Fitting an antibody to the polar surface of a bacterial glutaredoxin

A surface that mixes acids, bases and hydroxyl groups is a hard thing to grip, because water already satisfies those groups and a binder has to compensate for whatever it displaces. This site on a bacterial glutaredoxin poses that problem across a helix, a strand and the neighbouring loops, with a tyrosine and a valine supplying some nonpolar area. The binder is an antibody Fv. All structures and binding outcomes here are computed predictions, with no measurements behind them.

Target sequence: MIRLYQYDTCPYCQRVIRTIESLGLVLGKDVEYVEASYGTPGRAEVVKLGGQSQVPFLVDGTVQMYESADIISYLRSKYT

Starting design: VH: QVQLQESGPGLVKPSETLSLTCTVSGFTGKNYFYHWVRQAPGKGLEWLGVIQSNGNTNYNTPFTSRLTISVDTSKNQFSLKLSSVTAADTAVYYCARVVLAGLEHWGQGTLVTVSS VL: EIVLTQSPDFQSVTPKEKVTITCRASQSIEDNLHWYQQKPDQSPKLLIKHASKLESGIPSRFSGSGSGTDFTLTINSLEAEDAATYYCQQSYEFPLTFGQGTKLEIK

Predicted complex (target, then binder):
């Protein structure tokens, strides 16, 4: 299951979320959203895993990445 | 197009340090993982370790005390150092890159022989 | 550490036949399984990613299936150029691991 670290008002996060919806991915089955606004436990996880305080951030097994464009490319590569 | 090329000495004496460099050309983006994989003659593939662009590393368990992987992003290079080598470390050494999924890009490989 | 066990280790095959290679993981790895082809004296080449997604430029006679612990690589109509060693590899957790390899030869 993919984890997407994000927060609601983040415009780049919303681009990824819209892509997830357009691909028909099912929350709780294909993807889990993790709240990662500043000061949250999710933000601390992003820093621990990736080394930078930046969202959107994707994790899928040992794969992890920043940058909404790269994340969208990953999702399209996997689910289309 | 991304290309990877290994370079370094093809012969290393026992107990010395094996040192290789991988040069990356056609480099794009910020999200990548640089891996080292080796293959002893007639044997299968053995994963050695990985470095992310931010400097974070993971090493295969048998190599944690002997292996160092580093990156110089200003030179588009990453390197392998394996200390205290024996004949068992004789192999073809590959550098490889993950961008999306799997090891998408591989170098041509370089044979390193450990012999006195 | 996740062990990947391939079957068979070796197979002598006839051109145009269907070939099936299996990979079994010691624990669930979801779809984090990738297949590689390695010809003699060449670097490995990615064939299949995420268990079932064909890499760009790979002939459509190659396909992958499975999830969890049991995975299959299929070559639907074998060609002479498909004689190679095939490896599965998991990216679910560190350390990354490969199967022991399956060598295909042409009869």
């Amino acid at each position: 299951m993919i984890r997407l670290y994000q927060y609601d008002t983040c415009p780049y996060c919303q681009r990824v979320i819209r892509t997830i919806e357009s691909l028909g991915l099912v929350l709780g089955k294909d993807v889990e959203y993790v709240e990662a606004s500043y000061g949250t436990p999710g933000r601390a996880e992003v820093v621990k895993l990736g080394g930078q305080s930046q969202v959107p951030f994707l994790v899928d097994g040992t794969v992890q990445m920043y940058e909404s464009a790269d994340i969208i490319s990953y999702l399209r590569s996997k689910y289309t | 197009q991304v290309q990877l090329q290994e370079s370094g000495p093809g012969l290393v004496k026992p107990s010395e340090t094996l040192s290789l460099t991988c040069t990356v050309s056609g480099f794009t983006g910020k999200n990548y993982f640089y891996h080292w994989v080796r293959q002893a003659p007639g044997k299968g593939l053995e994963w050695l370790g990985v470095i992310q662009s931010n400097g974070n590393t993971n090493y295969n368990t048998p190599f944690t005390s002997r292996l160092t992987i580093s990156v110089d992003t200003s030179k588009n290079q990453f390197s392998l150092k394996l200390s205290s080598v024996t004949a068992a470390d004789t192999a073809v050494y590959y550098c490889a890159r993950v961008v999306l999924a799997g090891l998408e890009h591989w170098g041509q490989g370089t044979l390193v022989t450990v012999s006195s | 550490e996740i062990v990947l066990t391939q079957s068979p280790d070796f197979q002598s095959v006839t051109p145009k036949e269907k070939v099936t290679i299996t990979c079994r993981a010691s624990q669930s790895i979801e779809d984090n399984l990738h297949w590689y082809q390695q010809k003699p004296d060449q670097s490995p080449k990615l064939l299949i990613k995420h268990a079932s997604k064909l890499e760009s430029g790979i002939p459509s006679r190659f396909s992958g299936s499975g999830s969890g612990t049991d995975f299959t690589l299929t070559i639907n109509s074998l060609e002479a150029e498909d004689a190679a060693t095939y490896y599965c590899q998991q990216s679910y957790e560190f350390p990354l691991t490969f199967g022991q390899g399956t060598k295909l030869e042409i009869k």

Numbering is sequential along each chain and follows no antibody scheme. Binder residues carry VH or VL, and unprefixed residues belong to the target. Each candidate is built from and compared with the working design, the best so far, beginning with the starting Fv.

1. Let's talk about VH F33H with VL Y92L and VL F94N. Together they are predicted to hurt binding. VH F33 rests against Q64 and VL F94 against T62, while their smaller, more polar replacements only graze the target. VL position 92 stays peripheral. Lost packing is a plausible cause.

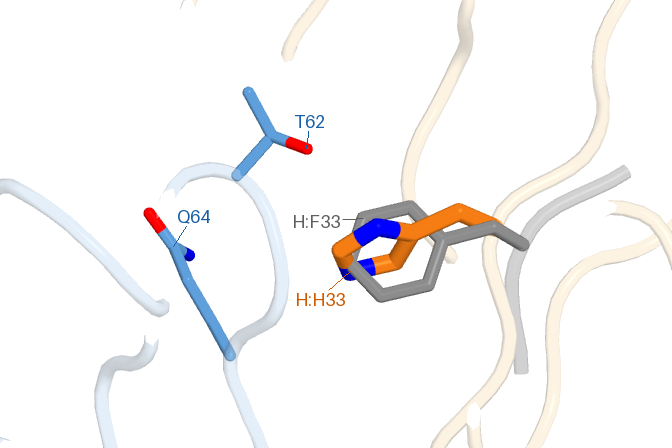
VH F33H beside target T62 and Q64, with the old side chain gray, the new one orange and target residues blue, as in all close-ups. Only one of the repeated predictions is pictured each time, with dashes for its possible hydrogen bonds; the text counts only contacts that most of the models share.

2. Predicted affinity for the VH F33R, VH L100N and VH A101M variant goes down. The arginine lies against V63 instead of Q64, and VH Q52 loses its hydrogen bond to Q64. In CDR-H3, asparagine shifts the leucine's contact from S73 and Y74 to Y74 and S77, while methionine spreads over Y74, S77 and K78. That added contact may not repay the cost of partly burying polar groups.

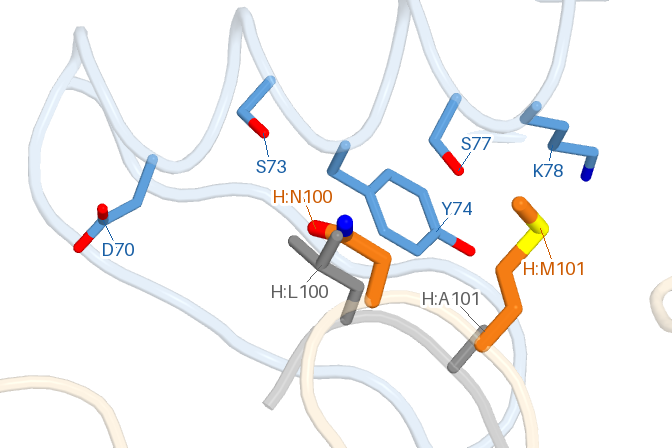
VH L100N and VH A101M with target D70, S73, Y74, S77 and K78.

3. Under VH V99F and VL K53E, predicted affinity goes down sharply. Beforehand, VH V99 brushes M65 and VL K53 lies loosely by S77, K78 and T80. The edited Fv cannot be placed reliably on the target, so there are no new contacts to explain the result.

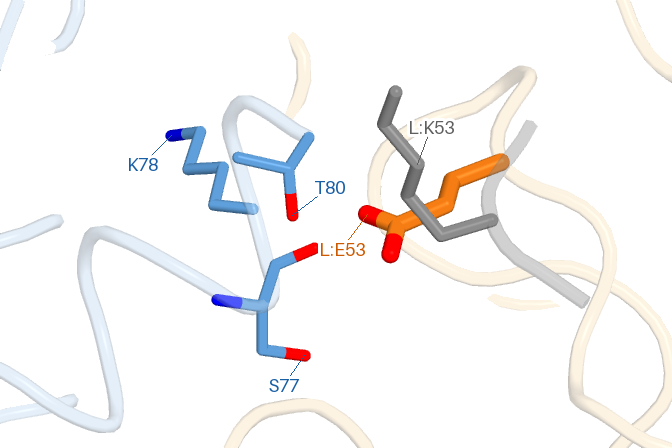
VL K53E with target S77, K78 and T80.

4. Let's talk about VL Y92R and VL F94W, both in CDR-L3. They help predicted binding. Tryptophan keeps the packing on T62 with a broader ring, and arginine, like the tyrosine, only skims G61 and T62. Elsewhere, VL N32 gains a hydrogen bond to D60 and VH K30 a salt bridge to E67, suggesting that the Fv settles more snugly. Both edits enter the working design.

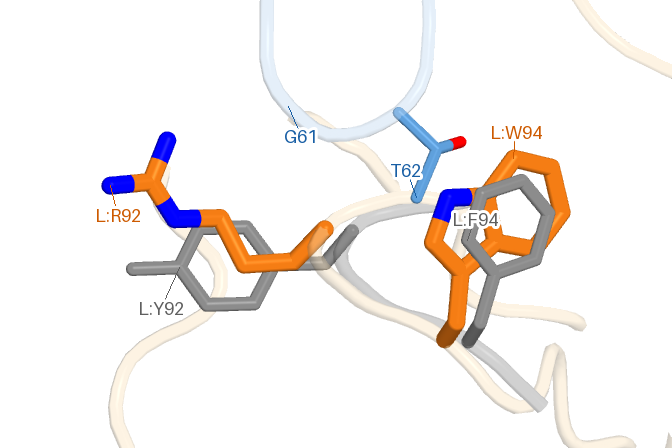
VL Y92R and VL F94W beside target G61 and T62.

5. Predicted affinity for the VH N54S, VH L100F and VL W94F variant goes down. Serine drops the asparagine's hydrogen bond to the G50 backbone. VH F100 extends the leucine's Y74 contact to S73 and S77, and VL F94 still meets T62, but the recently gained links to D60 and E67 disappear. The polar losses seem to outweigh the wider packing.

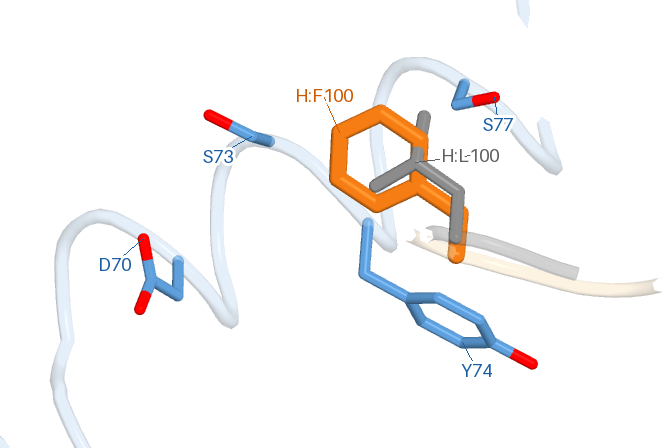
VH L100F with target D70, S73, Y74 and S77.

6. Under VH N54P and VL D31E, modelled affinity falls. Proline, which has no hydrogen bond donor, gives up the link to the G50 backbone. In CDR-L1, glutamate escapes the aspartate's awkward proximity to D60 but loses its salt bridge with K78, and VL N32 lets go of D60. Keeping a charge does not guarantee keeping its partner.

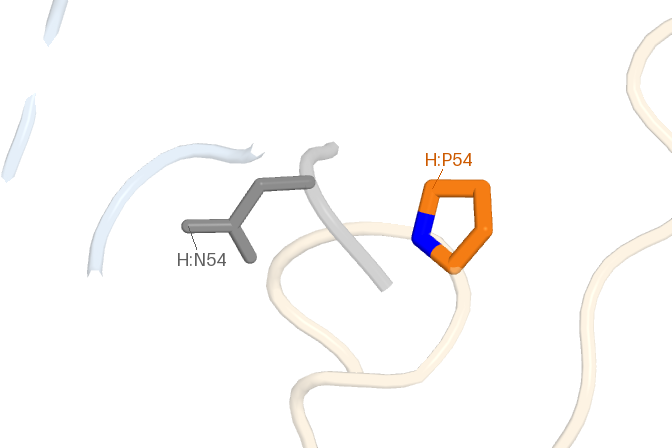
VH N54P, with the old binder laid onto the new pose and no target residue close enough to draw.

7. Let's talk about VH N31Y, VH N56S and VL K53G. They are predicted to hurt binding badly. Tyrosine lies along M65, Y66 and E67 but forfeits the asparagine's hydrogen bonds to D70 and the Y66 backbone. Serine loses a faint touch on L49. In the working design, VL K53 leans on K78 and bonds to the T80 backbone, and glycine does neither. Either set of lost bonds could matter.

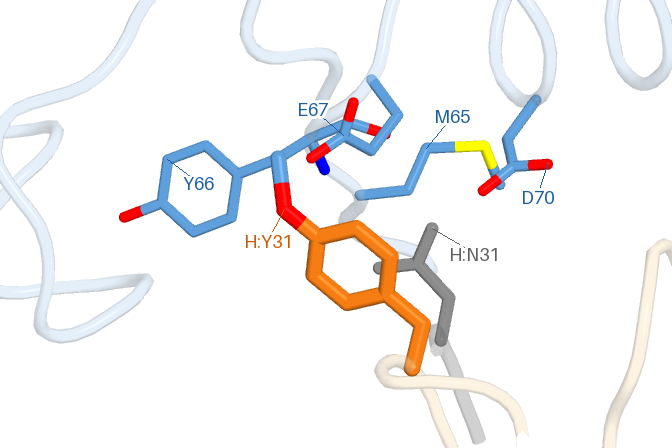
VH N31Y with target M65, Y66, E67 and D70.

8. Predicted affinity for the VH N31H, VL S91R and VL E93Q variant drops steeply. Histidine rests on Y66 without the asparagine's hydrogen bonds, and the links from VH K30 to E67 and VL N32 to D60 vanish. These losses are the likeliest explanation, since VL Q93 remains marginal and VL R91 keeps the serine's bonds to T62, which use the binder's backbone.

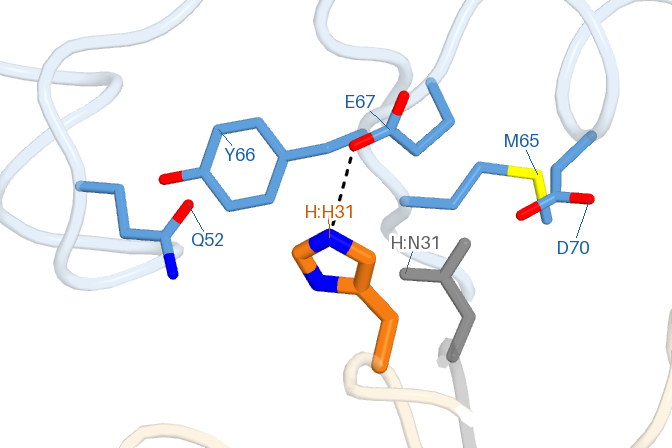
VH N31H with target Q52, M65, Y66, E67 and D70.

9. Under VL K53Q and VL W94Y, computed affinity goes far down. Glutamine still leans on K78, but its hydrogen bond moves from the T80 backbone to that of K78. Tyrosine keeps the T62 packing, while VL N32 loses D60. Because T80 ends the target chain, lysine's positive charge may suit the terminal carboxylate in a way that a neutral amide cannot.

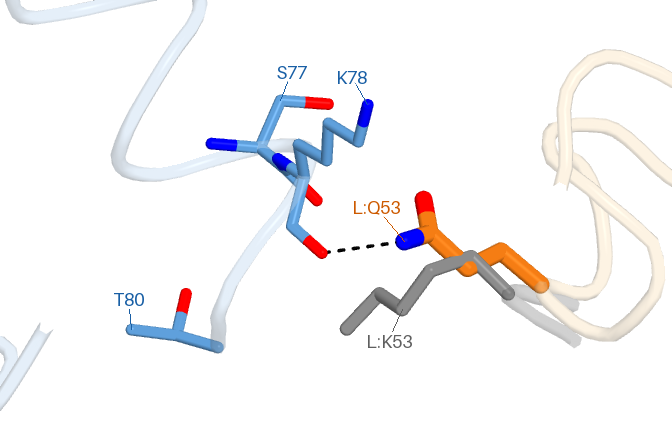
VL K53Q beside target S77, K78 and T80.

10. Let's talk about VL D31E paired with VL K53L. Predicted binding suffers greatly. Leucine preserves the packing on K78 but cannot bond to T80, and glutamate reduces the K78 salt bridge to a glancing contact. VH L100 also leaves Y74, and VL N32 leaves D60. Nonpolar contact alone appears insufficient around K78.

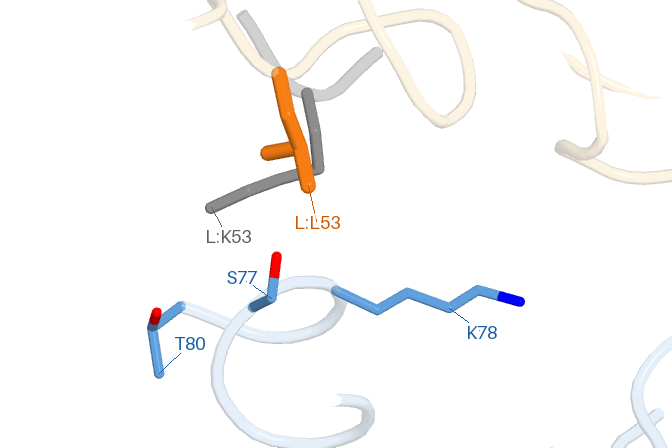
VL K53L beside target S77, K78 and T80.

11. Predicted affinity for the VH F33V, VH N56K and VH L103F variant goes up. Where VH N56 only brushes L49, the longer lysine bonds to the backbones of K48 and L49. Valine gives up the Q64 packing, VH Q52 loses its Q64 bond, and VH N31 loses its hold on M65 and Y66. VH position 103 has no steady contact before or after. With so much lost, the contacts do not fully explain the gain. All three edits join the working design.

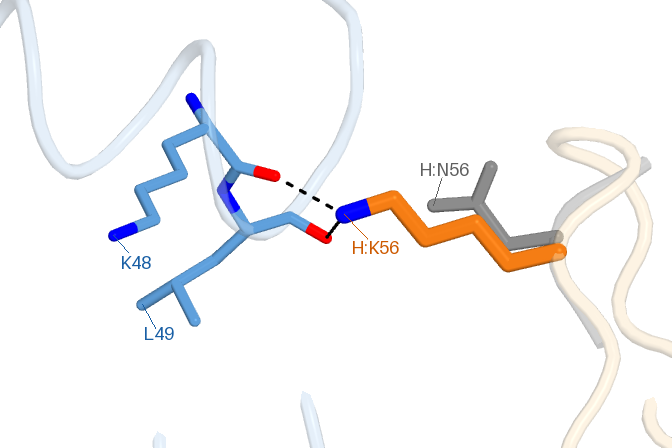
VH N56K with target K48 and L49.

12. Under VH Y34D, VH K56W and VL S91Y, predicted affinity goes up. VL Y91 retains the backbone hydrogen bonds to T62 and adds a ring against V63, while VH L100 picks up S73. Tryptophan abandons the lysine's bonds, VH N54 releases G50, and VH position 34 stays off the target. Covering the nonpolar V63 is an attractive explanation, though it is not tested alone. The working design takes all three edits.

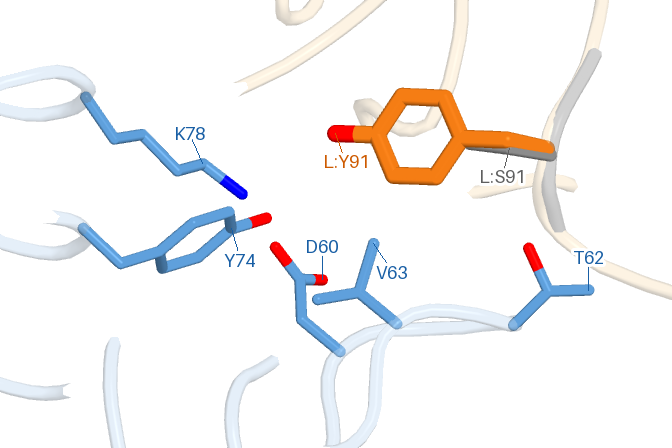
VL S91Y with target D60, T62, V63, Y74 and K78.

13. Let's talk about VH N31V, VL Y91T and VL E93Y. They are expected to hurt binding. Threonine keeps the backbone bonds to T62 but no longer covers V63. VH position 31 and VL position 93 make only faint contact either way, so the missing ring is the main suspect, even though VL R92 now settles against G61.

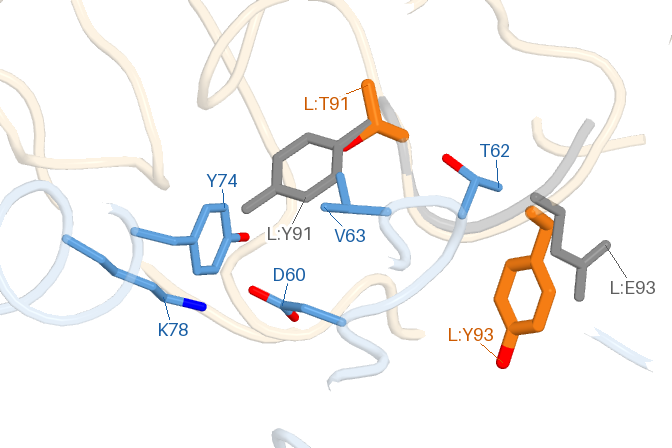
VL Y91T and VL E93Y with target D60, T62, V63, Y74 and K78.

14. Predicted affinity for the VH N31D, VL H50W and VL E93Y variant falls a long way. VL H50 sits against Y74 and K78, and tryptophan adds a Y74 hydrogen bond and contact with S77. VL Y91 also engages D60, while VL Y93 stays marginal. However, VL K49 loses its bond to S77 and VH D31 puts a negative charge near D70, costs that probably outweigh the additions.

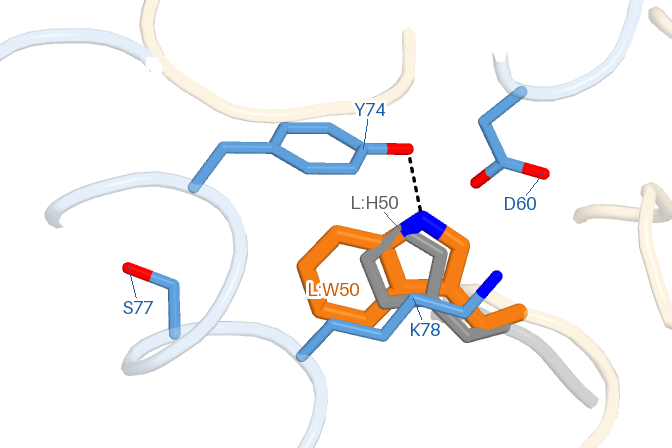
VL H50W with target D60, Y74, S77 and K78.

15. Under VL K49H and VL H50W, modelled affinity goes down. Tryptophan makes the same extra contacts, VL Y91 again reaches D60, and VH N54 regains G50. But histidine lacks the framework lysine's bond to S77, and VH L100 slips off S73. Both candidates with VL W50 lose the S77 bond, hinting that extra bulk here is a poor substitute for it.

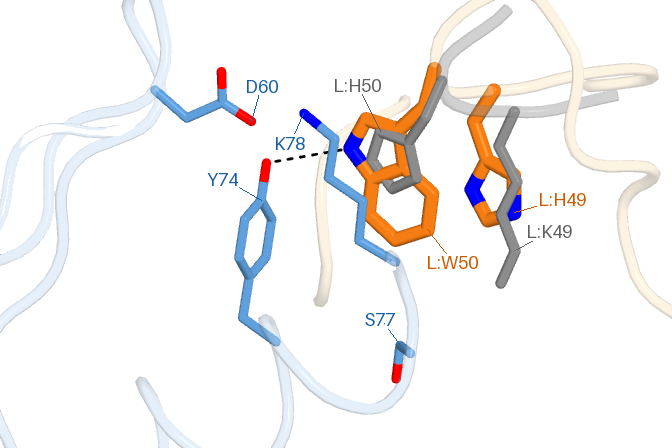
VL H50W and VL K49H with target D60, Y74, S77 and K78.

16. Let's talk about VL D31Q, VL N32S and VL H50E. They severely weaken predicted binding. Glutamine and serine disengage, removing the CDR-L1 links to K78 and D60. Glutamate forms its own salt bridge with K78 but gives up the histidine's packing on Y74, and the bonds to S77 and T80 go too. Pairing K78 from another position apparently cannot cover these losses, even with new bonds to the target backbone elsewhere.

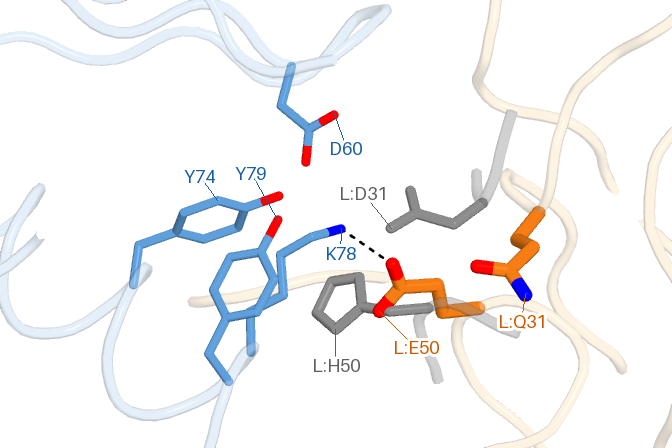
VL H50E and VL D31Q with target D60, Y74, K78 and Y79.

17. Predicted affinity for the VL D31K, VL Y91L and VL E93Q variant drops sharply. Lysine cannot pair with the like-charged K78 and finds no steady partner, and VL N32 loses D60. Leucine holds T62 through its backbone but misses V63, while VL Q93 stays peripheral. Being hydrophobic does not seem enough to reproduce the tyrosine's fit.

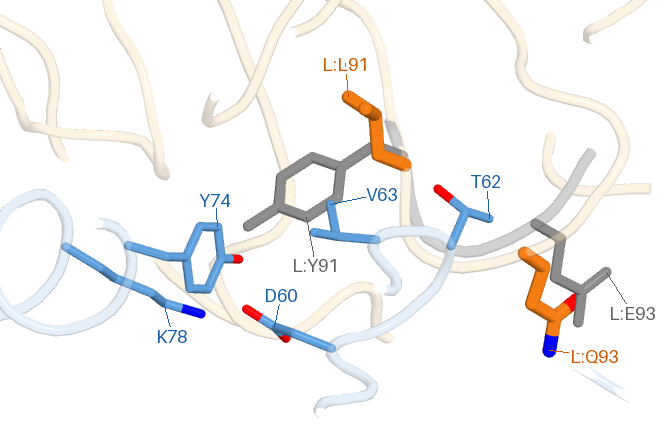
VL Y91L and VL E93Q with target D60, T62, V63, Y74 and K78.

18. Under VL D31E, VL Y91M and VL R92S, computed affinity falls steeply. Glutamate again fails to keep the K78 salt bridge, and the VL N32 bond to D60 disappears. Methionine retains the T62 bonds without the V63 packing, and serine, like the arginine, only skims G61 and T62. A restored bond from VH N31 to the Y66 backbone appears too little to compensate.

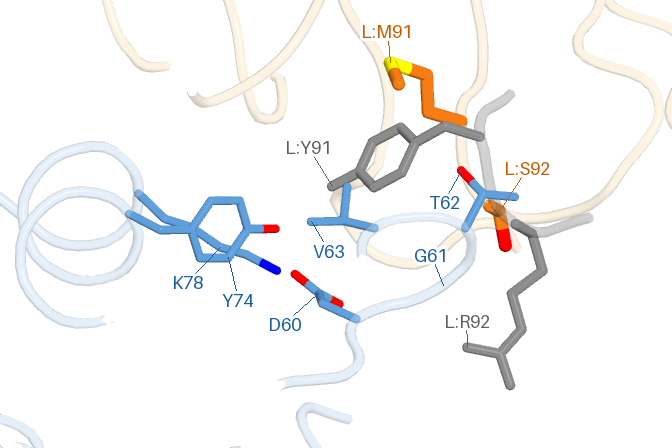
VL Y91M and VL R92S with target D60, G61, T62, V63, Y74 and K78.

The best design overall is candidate 12. Relative to the start it carries VH F33V, VH Y34D, VH N56W, VH L103F, VL S91Y, VL Y92R and VL F94W. Its predicted binding is far better, and its interface is modelled with confidence.

Final design: VH: QVQLQESGPGLVKPSETLSLTCTVSGFTGKNYVDHWVRQAPGKGLEWLGVIQSNGWTNYNTPFTSRLTISVDTSKNQFSLKLSSVTAADTAVYYCARVVLAGFEHWGQGTLVTVSS VL: EIVLTQSPDFQSVTPKEKVTITCRASQSIEDNLHWYQQKPDQSPKLLIKHASKLESGIPSRFSGSGSGTDFTLTINSLEAEDAATYYCQQYREWPLTFGQGTKLEIK

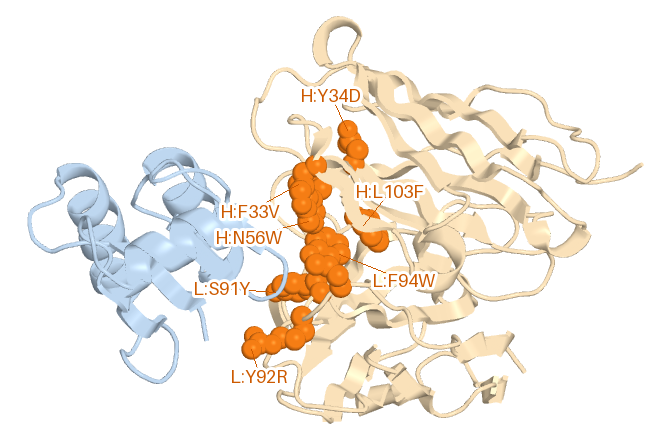
The whole final complex, with the target pale blue, the binder pale orange and side chains that differ from the start as orange spheres.

So what does this glutaredoxin want? The predictions favor an interface carried mostly by VL, although edits made in groups leave each residue's share uncertain. Around T62 and V63, they favor tyrosine at VL 91, whose backbone bonds to T62 while its ring covers V63, supported by nonpolar packing from VL W94 and VL L96. Against the helix, they favor the moderately sized VH L100 on S73 and S77, and VL H50 on Y74 and K78.

The surrounding polar contacts seem to need the right length as well as the right chemistry. That means aspartate at VL 31 for K78, despite the nearby D60, asparagine at VL 32 for D60, and lysines at VL 49 and VL 53 for S77 and the T80 backbone. VL E30 adds a bond to the M1 backbone, though no candidate varies it.

The predictions argue against replacing VL D31, even with glutamate, removing the positive charge at VL 53, taking the ring from VL 91, or placing an acid beside D70. They also disfavor larger side chains against the helix when the extra contact comes at the expense of established hydrogen bonds.